# Mutating a minibinder against a Flavobacteriaceae CAP domain-containing protein

The target is a CAP domain-containing protein from Flavobacteriaceae: MRLLLVSLIMVFLASSCSPDPIEPTDIPSAINAVEVEHELLGIVNAHRSALGQGDLAFSPVAYEHANDHNDYMVATGSLSHHNFSLRASQISSETNAEFVAENIAKGYSTAAEAFQNWLDSPNHKNTLEDDFTHTAISVKVDDNGTFYYTQLFYR

The starting minibinder: MYFIFELEDDSIPYPDELEGLDLTPVSSKNGIKWLEVSKNKKISEEEAKKIVEDFIKEYKKKK

In silico complex, binder last:
């Protein structure tokens, strides 16, 4: 009387003919418009100051994640909050932040235009004016000269 | 109009604009996640919620 235990180790190789999204680790770094980044942070903090709010402090942690998301958007030509939950989780892990939010924009040639677009949208405006403490802004340029904007906020 | 749409699945690549709605995601450390939604056209809150729900449904069909 023999009990045969067959252990089947299945290695699943799933081939898909559908287009796959670009993975973050495969995305090249696009060129930063650093002067626009600095100008936009200044505009945001001037707006907050006019409302009697505290300035947002620059965060190198948020800047890394904003750049990574901007590289994704430049590479795909998309304007989306793809992987926001991952960015938020990573920021919280590194900074102990309680809340994370994100504003994005595409196709504005100046910091002032991008800012006005956010200000004209009630929910983007609420994020700009909310009780955050830290921020970072990434502005990146694609091969056609199109600007992509990502601002991350946390407290 | 501004309202909050609470999420169970925030991995979905929500667009910044969807059918006249502006969408911004928020995440809390406690795992509560939501979209802040504003309307740039005149529709009811129920209609706006349906637009977001239909997007989620269509995305899940394509996966």
């Amino acid at each position: 009387m023999r009990l045969l235990l067959v252990s089947l180790i299945m290695v699943f190789l799933a081939s898909s003919c559908s287009p796959d999204p670009i993975e973050p680790t495969d995305i090249p770094s696009a060129i930063n418009a650093v002067e626009v980044e600095h100008e936009l942070l200044g505009i945001v903090n001037a707006h907050r100051s006019a409302l009697g709010q505290g300035d947002l402090a620059f965060s190198p942690v948020a800047y890394e994640h904003a750049n990574d998301h901007n590289d994704y958007m430049v590479a795909t030509g998309s304007l989306s909050h793809h992987n926001f939950s991952l960015r938020a989780s990573q920021i919280s892990s590194e900074t102990n932040a309680e809340f994370v939010a994100e504003n994005i924009a595409k196709g504005y040639s100046t910091a002032a235009e991008a800012f006005q677009n956010w200000l004209d949208s009630p929910n983007h405006k609420n994020t700009l004016e909310d009780d955050f403490t830290h921020t970072a802004i990434s502005v990146k340029v694609d091969d056609n000269g199109t600007f992509y904007y990502t601002q991350l906020f946390y407290r | 109009m501004y309202f909050i749409f609470e999420l169970e699945d925030d991995s979905i690549p929500y667009p910044d604009e969807l059918e006249g709605l502006d969408l911004t995601p928020v995440s809390s450390k406690n795992g509560i996640k939501w979209l802040e939604v504003s309307k740039n056209k005149k529709i009811s809150e129920e209609e706006a919620k349906k637009i977001v729900e239909d997007f989620i449904k269509e995305y899940k069909k394509k996966k």

All structures and binding outcomes here are computational predictions, and none has been measured.

## Round 1: threonine 24 to asparagine

Problem: Is the Asn24 version a better binder than the start?

Solution: No, it is predicted to be far poorer. Thr24, on the binder's second strand, hydrogen-bonds to target Asn123 and rests against it and His124. The mutant cannot be placed reliably, so its contacts are unknown.

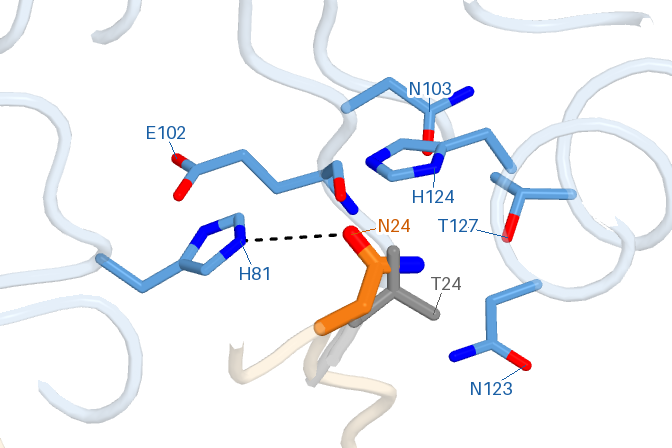
Threonine 24 (gray) to asparagine (orange), with target residues in blue, including Asn103, Asn123 and His124. In every panel, a dashed line is a polar contact in that particular model; the text goes by what most predictions agree on, which may be fewer bonds.

## Round 2: serine 28 to aspartate

Problem: Does aspartate here sacrifice binding strength?

Solution: No, predicted strength improves, and the mutation is kept. Either residue on this second strand lies against target Phe99. Binder Tyr2 gains contact with target Asn126, while binder Trp34 leaves Phe99. These shifts do not clearly explain the gain.

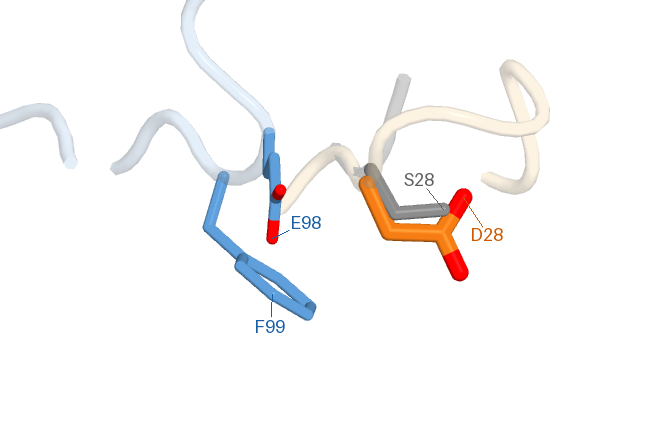
Serine 28 to aspartate, beside target Glu98 and Phe99.

## Round 3: serine 38 to tyrosine

Problem: Should Tyr38 go forward into affinity maturation?

Solution: No, it seems to undermine predicted binding severely. This third-strand position still touches target Pro122 and Asn123 but loses its hydrogen bond to Asn123. Binder Tyr2 and Thr24 also lose packing, suggesting that the bulky ring unsettles the patch.

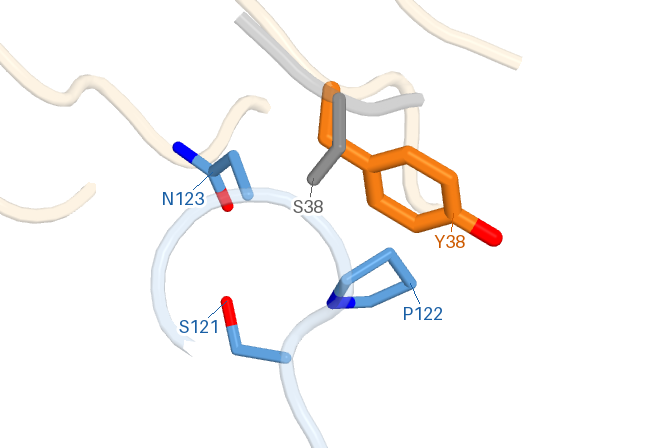
Serine 38 to tyrosine, beside target Ser121, Pro122 and Asn123.

## Round 4: tyrosine 2 to phenylalanine

Problem: Does the Phe2 version beat the best design so far?

Solution: Yes, it is the better predicted binder and carries forward. Without its hydroxyl, this loop residue gives up hydrogen bonds to the target backbone at Pro122 and Asn123, yet still lies against Asn123 and Asn126. Binder Trp34 regains target Phe99. The ring alone apparently suffices.

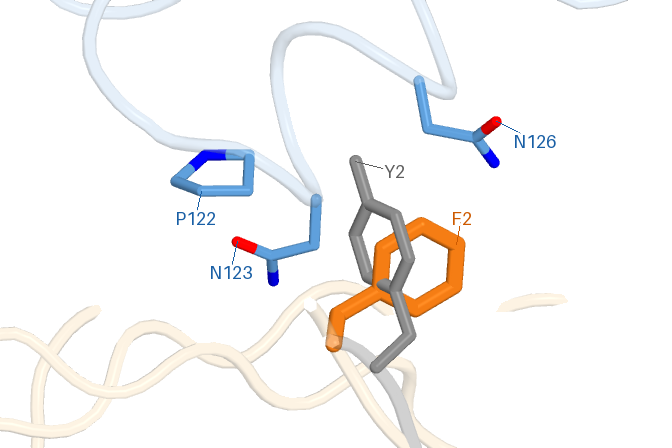
Tyrosine 2 to phenylalanine, beside target Pro122, Asn123 and Asn126.

## Round 5: threonine 24 to asparagine, glutamate 36 to arginine

Problem: Does this pair cost binding strength?

Solution: Yes, predicted strength falls sharply. Asn24 trades threonine's bond to target Asn123 for bonds to Glu102, Asn103 and Thr127. On the third strand, Arg36 removes a negative charge near target Asp130 and swaps a bond to Asn126 for new ones to Asn123 and Thr127. However, binder Asp16, Pro25 and Trp34 lose contacts, which may outweigh these additions.

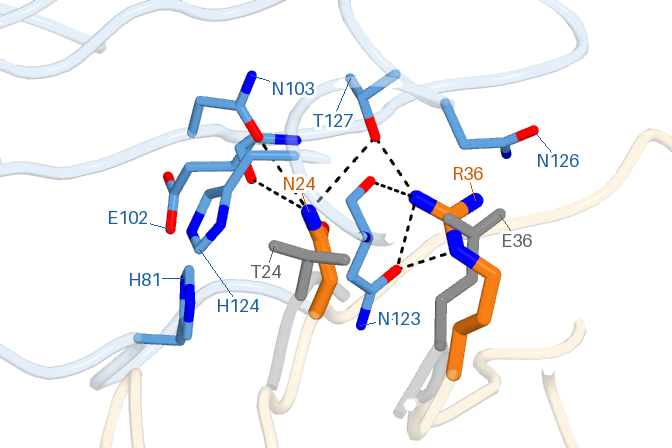
Threonine 24 to asparagine and glutamate 36 to arginine, near target Asn103, Asn123 and Thr127.

## Round 6: threonine 24 to asparagine

Problem: Should Asn24 go forward alone, now that the binder has Phe2 and Asp28?

Solution: No, modelled binding suffers badly. Asn24 bonds to target Asn103 and Thr127 but gives up threonine's bond to Asn123 and contact with His124. Binder Pro25 also leaves target Glu102. New hydrogen bonds need not repay what they displace.

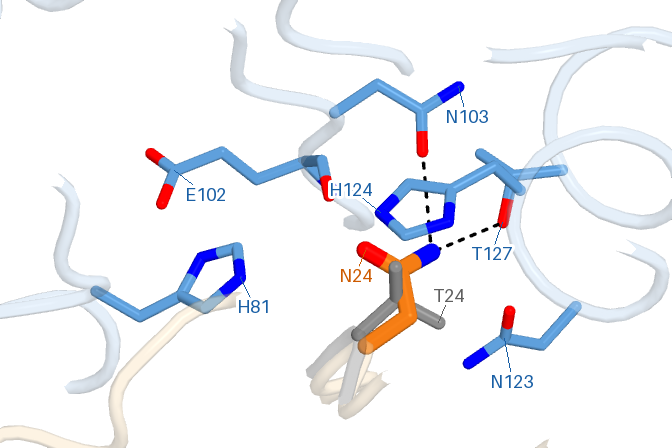
Threonine 24 to asparagine, near target Asn103, His124 and Thr127.

## Round 7: aspartate 16 to lysine, aspartate 22 to glutamate, proline 25 to phenylalanine, lysine 29 to glycine

Problem: Do these mutations make a better binder?

Solution: No, the prediction is far poorer, with no dependable bound structure. Binder Asp16's hydrogen bonds to target His81 and His124 are at stake, as is binder Pro25's fit against target His81 and Phe84, but no single mutation can be blamed.

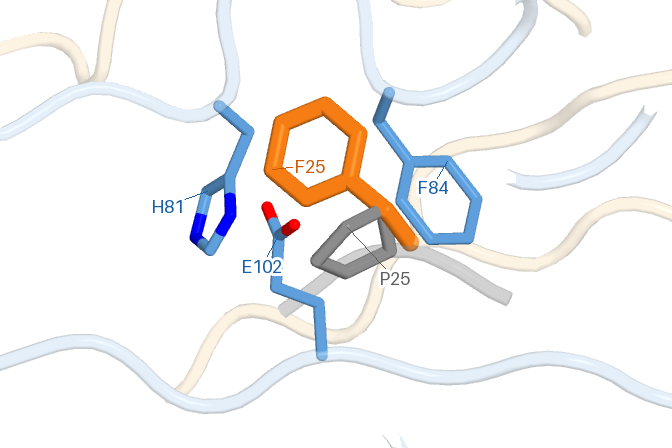
Proline 25 to phenylalanine, overlaid on the earlier design's pose, near target His81, Phe84 and Glu102.

## Round 8: aspartate 16 to asparagine, threonine 24 to asparagine, proline 25 to valine, glutamate 36 to arginine

Problem: Does this combination sacrifice strength?

Solution: No, computed strength improves, and all four are kept. Loop residue Asn16 retains aspartate's bond to target His124, drops those to Leu79 and His81, and reaches the Ile104 backbone. Asn24 now bonds to target His81, Glu102 and Asn103. Val25 keeps proline's contact with target His81 and Phe84, while Arg36 bonds to target Asn123 and Thr127.

Only Asn16 and Val25 distinguish this binder from that of round 5, so one or both turn the result around. Perhaps they let Asn24 settle against target His81.

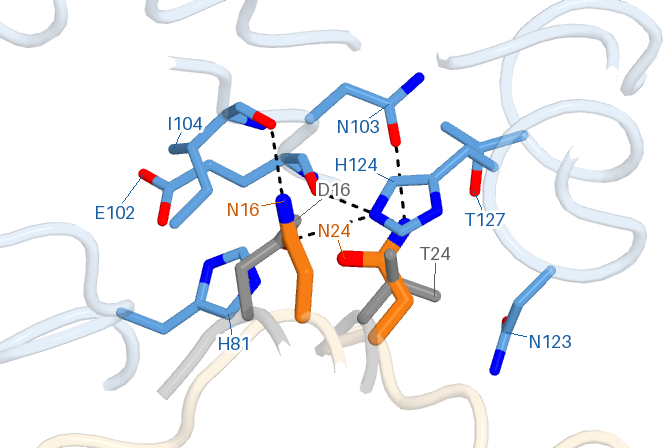
Threonine 24 and aspartate 16 each to asparagine, near target His81, Asn103, Ile104 and His124.

## Round 9: aspartate 22 to glutamate, lysine 29 to glycine

Problem: Should this pair enter affinity maturation?

Solution: No, it appears to weaken predicted binding. Glu22, on the second strand, still bonds to target Ser121 but loses one of aspartate's bonds to Asn123. Loop residue Gly29 makes a backbone bond to target Glu98 but lacks lysine's packing against Glu98 and Phe99. Either loss could matter.

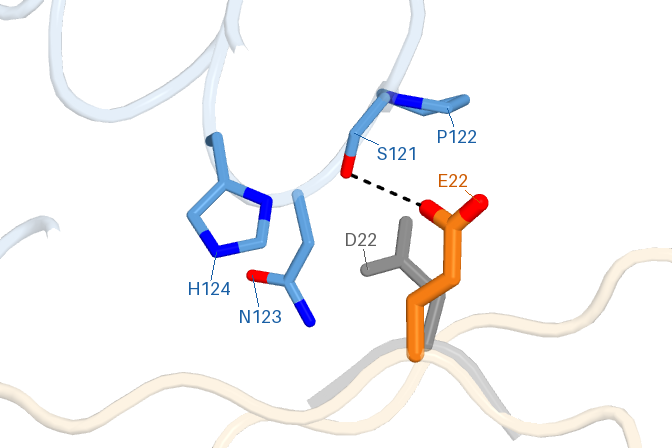
Aspartate 22 to glutamate, beside target Ser121 and Asn123.

## Round 10: aspartate 22 to glycine

Problem: Is the Gly22 version better than the best design so far?

Solution: No, it is predicted to be much poorer, and no convincing complex emerges. Glycine removes the carboxylate that bonds to target Ser121 and the Asn123 backbone, and its flexibility may loosen the strand.

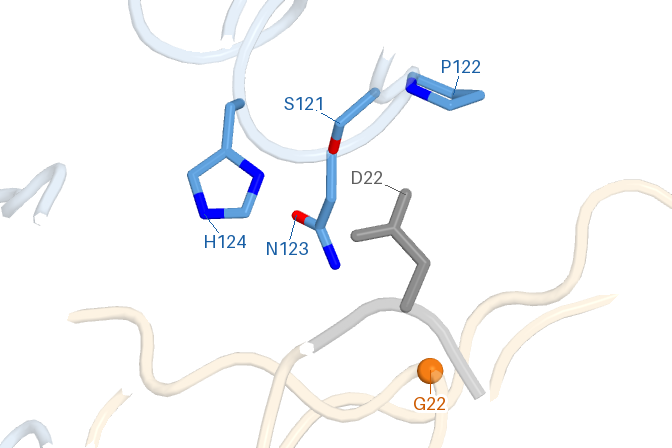
Aspartate 22 to glycine, overlaid on the earlier design's pose, beside target Ser121 and Asn123.

## Round 11: proline 15 to leucine

Problem: Does Leu15 give up binding strength?

Solution: Yes, the predicted loss is large, and the binder's placement becomes uncertain. Pro15 only grazes target Leu79 and His81, so contacts explain little. Its rigid ring may shape the loop that presents binder Tyr14 and Asn16.

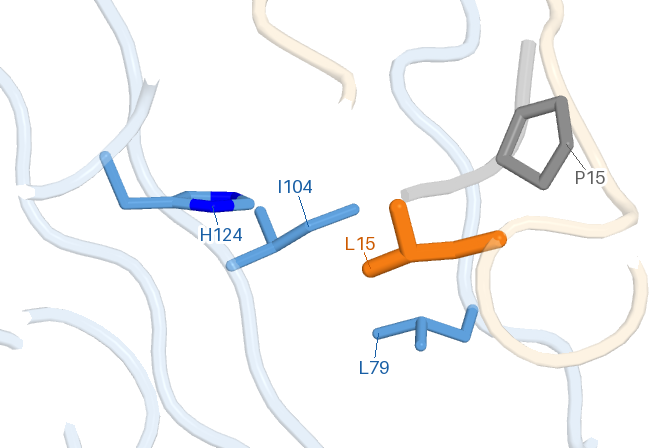
Proline 15 to leucine, near target Leu79, Ile104 and His124.

## Round 12: aspartate 22 to glutamate, valine 25 to phenylalanine, valine 26 to isoleucine, serine 38 to threonine

Problem: Should this set be taken forward?

Solution: No, it seems to damage modelled binding heavily, leaving no trustworthy arrangement. Every side chain grows. Binder Val26 and Ser38 hardly meet the target, so disturbing Asp22's bonds or crowding Val25's site against target His81 and Phe84 is a likelier, though unproven, cause.

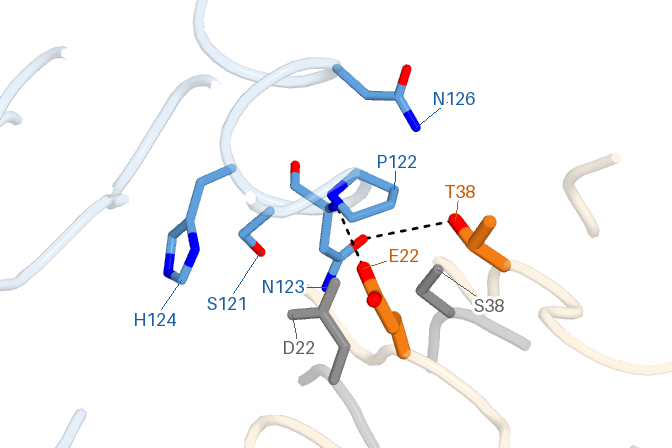
Aspartate 22 to glutamate and serine 38 to threonine, near target Ser121, Pro122 and Asn123.

## Round 13: phenylalanine 2 to arginine, leucine 7 to serine, serine 11 to asparagine, proline 15 to valine

Problem: Do these loop mutations yield a better binder?

Solution: No, a far poorer one is expected, and its position is unresolved. The binder loses the Phe2 ring that covers target Pro122, Asn123 and Asn126, along with Pro15's rigidity. The four effects cannot be separated.

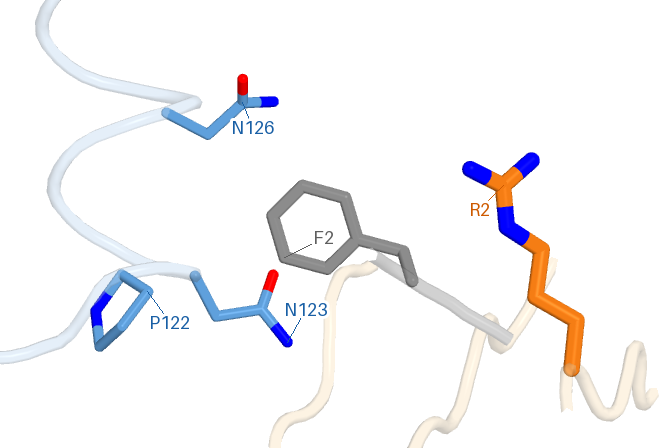
Phenylalanine 2 to arginine, overlaid on the earlier design's pose, beside target Pro122, Asn123 and Asn126.

## Round 14: leucine 7 to isoleucine, lysine 33 to alanine

Problem: Is strength sacrificed by this pair?

Solution: No, predicted strength rises, and both stay. On the third strand, Lys33 touches target Ser85 and Ala88 and bonds to Ser89, whereas Ala33 sits against target Phe84 and Ser85. Binder residue 7 remains peripheral. A small nonpolar group may suit the target's phenyl ring, but neither mutation is tested alone.

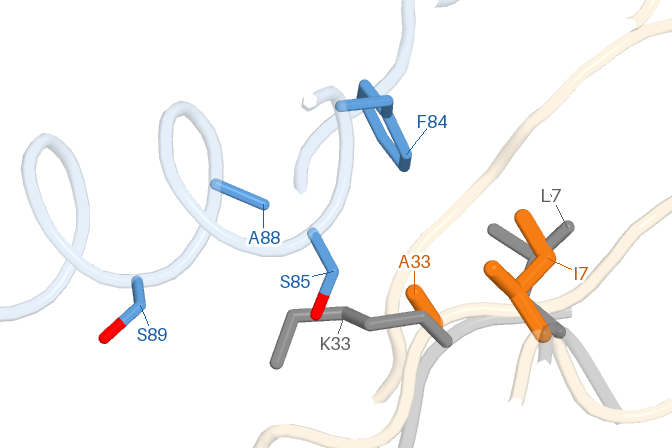
Lysine 33 to alanine and leucine 7 to isoleucine, near target Phe84, Ser85 and Ser89.

## Round 15: arginine 36 to aspartate

Problem: Does Asp36 belong in affinity maturation?

Solution: No, it seems to reduce computed binding. Arginine bonds to target Asn123 and Thr127 and lies along Asn126, while aspartate scarcely reaches Asn123. Binder Phe2 loses its packing too. Aspartate is probably too short, and its charge may be unwelcome near target Asp130.

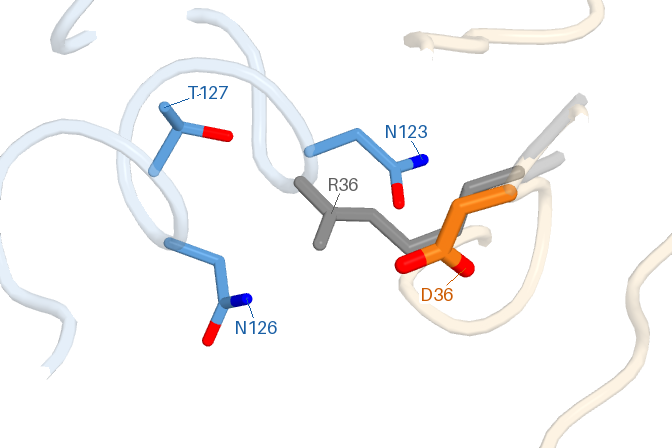
Arginine 36 to aspartate, beside target Asn123, Asn126 and Thr127.

## Round 16: phenylalanine 2 to tyrosine, tyrosine 14 to arginine, asparagine 24 to leucine, arginine 36 to asparagine

Problem: Does this version outdo the best design so far?

Solution: No, it is predicted to bind far worse and finds no credible placement. Leucine cannot reproduce binder Asn24's side-chain bonds to target His81, Glu102 and Asn103, and asparagine lacks Arg36's reach. Both are plausible contributors.

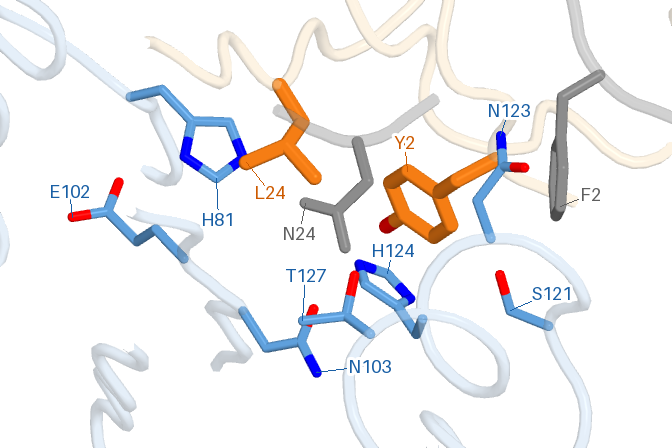
Asparagine 24 to leucine and phenylalanine 2 to tyrosine, near target His81, Asn103 and Asn123.

## Round 17: proline 13 to glutamate, leucine 23 to aspartate, asparagine 24 to aspartate, lysine 29 to glutamate

Problem: Do these acidic residues cost strength?

Solution: Yes, predicted strength drops steeply, with no reliable complex to inspect. Binder Asn24 bonds to the backbone of target Glu102, and binder Lys29 rests against target Glu98, so acids at those sites may be repelled.

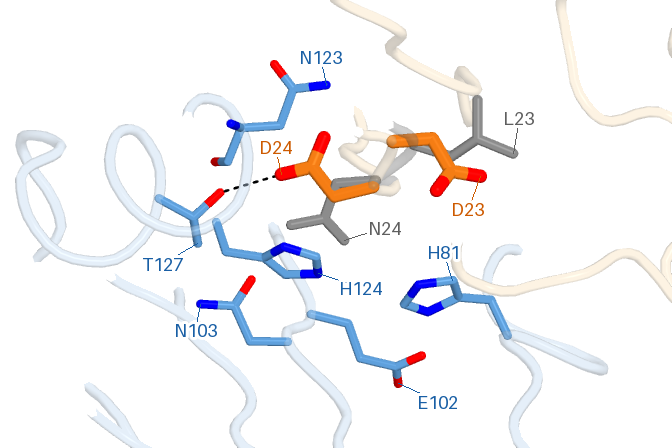
Asparagine 24 and leucine 23 each to aspartate, near target His81, Glu102 and Asn123.

## Round 18: aspartate 10 to glutamate, aspartate 22 to glutamate, aspartate 28 to asparagine, arginine 36 to glutamine

Problem: Should these mutations be adopted?

Solution: No, they appear to undermine predicted binding greatly. Loop residue Glu10 loses aspartate's bonds to the target backbone at Phe84 and Ser85, and Glu22 loses one at target Asn123. Gln36 keeps only its backbone bond to Asn123, and binder Phe2 loses its packing. Asn28's closer contact with target Phe99 apparently cannot compensate.

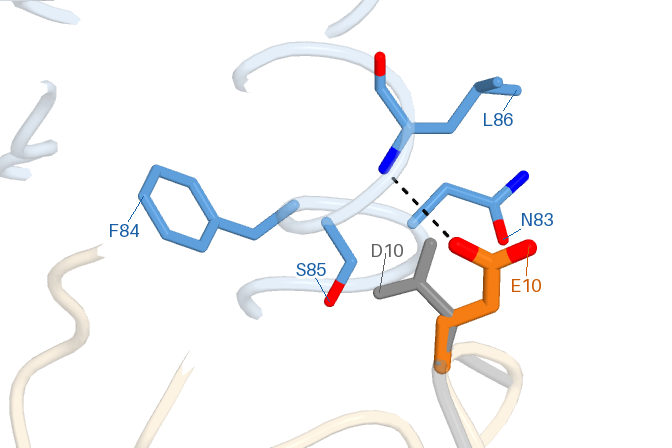
Aspartate 10 to glutamate, beside target Asn83, Phe84, Ser85 and Leu86.

## What this target wants

The best design overall comes from round 14 and is predicted to bind far better than the start: MFFIFEIEDDSIPYPNELEGLDLNVVSDKNGIAWLRVSKNKKISEEEAKKIVEDFIKEYKKKK

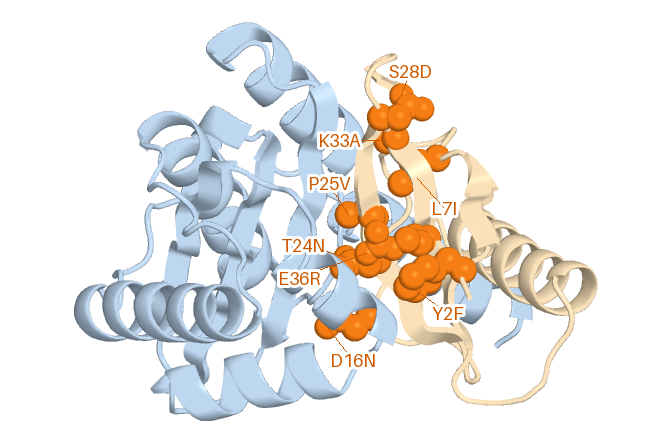
The final complex, with the target pale blue, the binder pale orange and side chains that differ from the start as orange spheres.

The predictions favor a binder whose backbone pairs with the target's: Asp10 and Tyr14 with target Asn83 and His81, and Ser27 and Lys29 with target Val100 and Glu98. Short carboxylates at binder positions 10 and 22 add further bonds to the target backbone.

Along the target helix bearing Asn123, they favor a phenyl ring at binder position 2 and a long hydrogen-bond donor, arginine, at 36. Against target Phe84, they favor compact nonpolar residues at binder positions 25 and 33, although each arrives with other mutations. Binder Asn24 is favored only in company with Asn16, Val25 and Arg36, while Asp28 helps for unclear reasons.

On the binder, the predictions argue against tyrosine at 38, leucine at 15, glycine at 22 and aspartate at 36. Less directly, they discourage longer acids at 10 and 22, a bulky ring at 25, and negative charge at 24 and 29.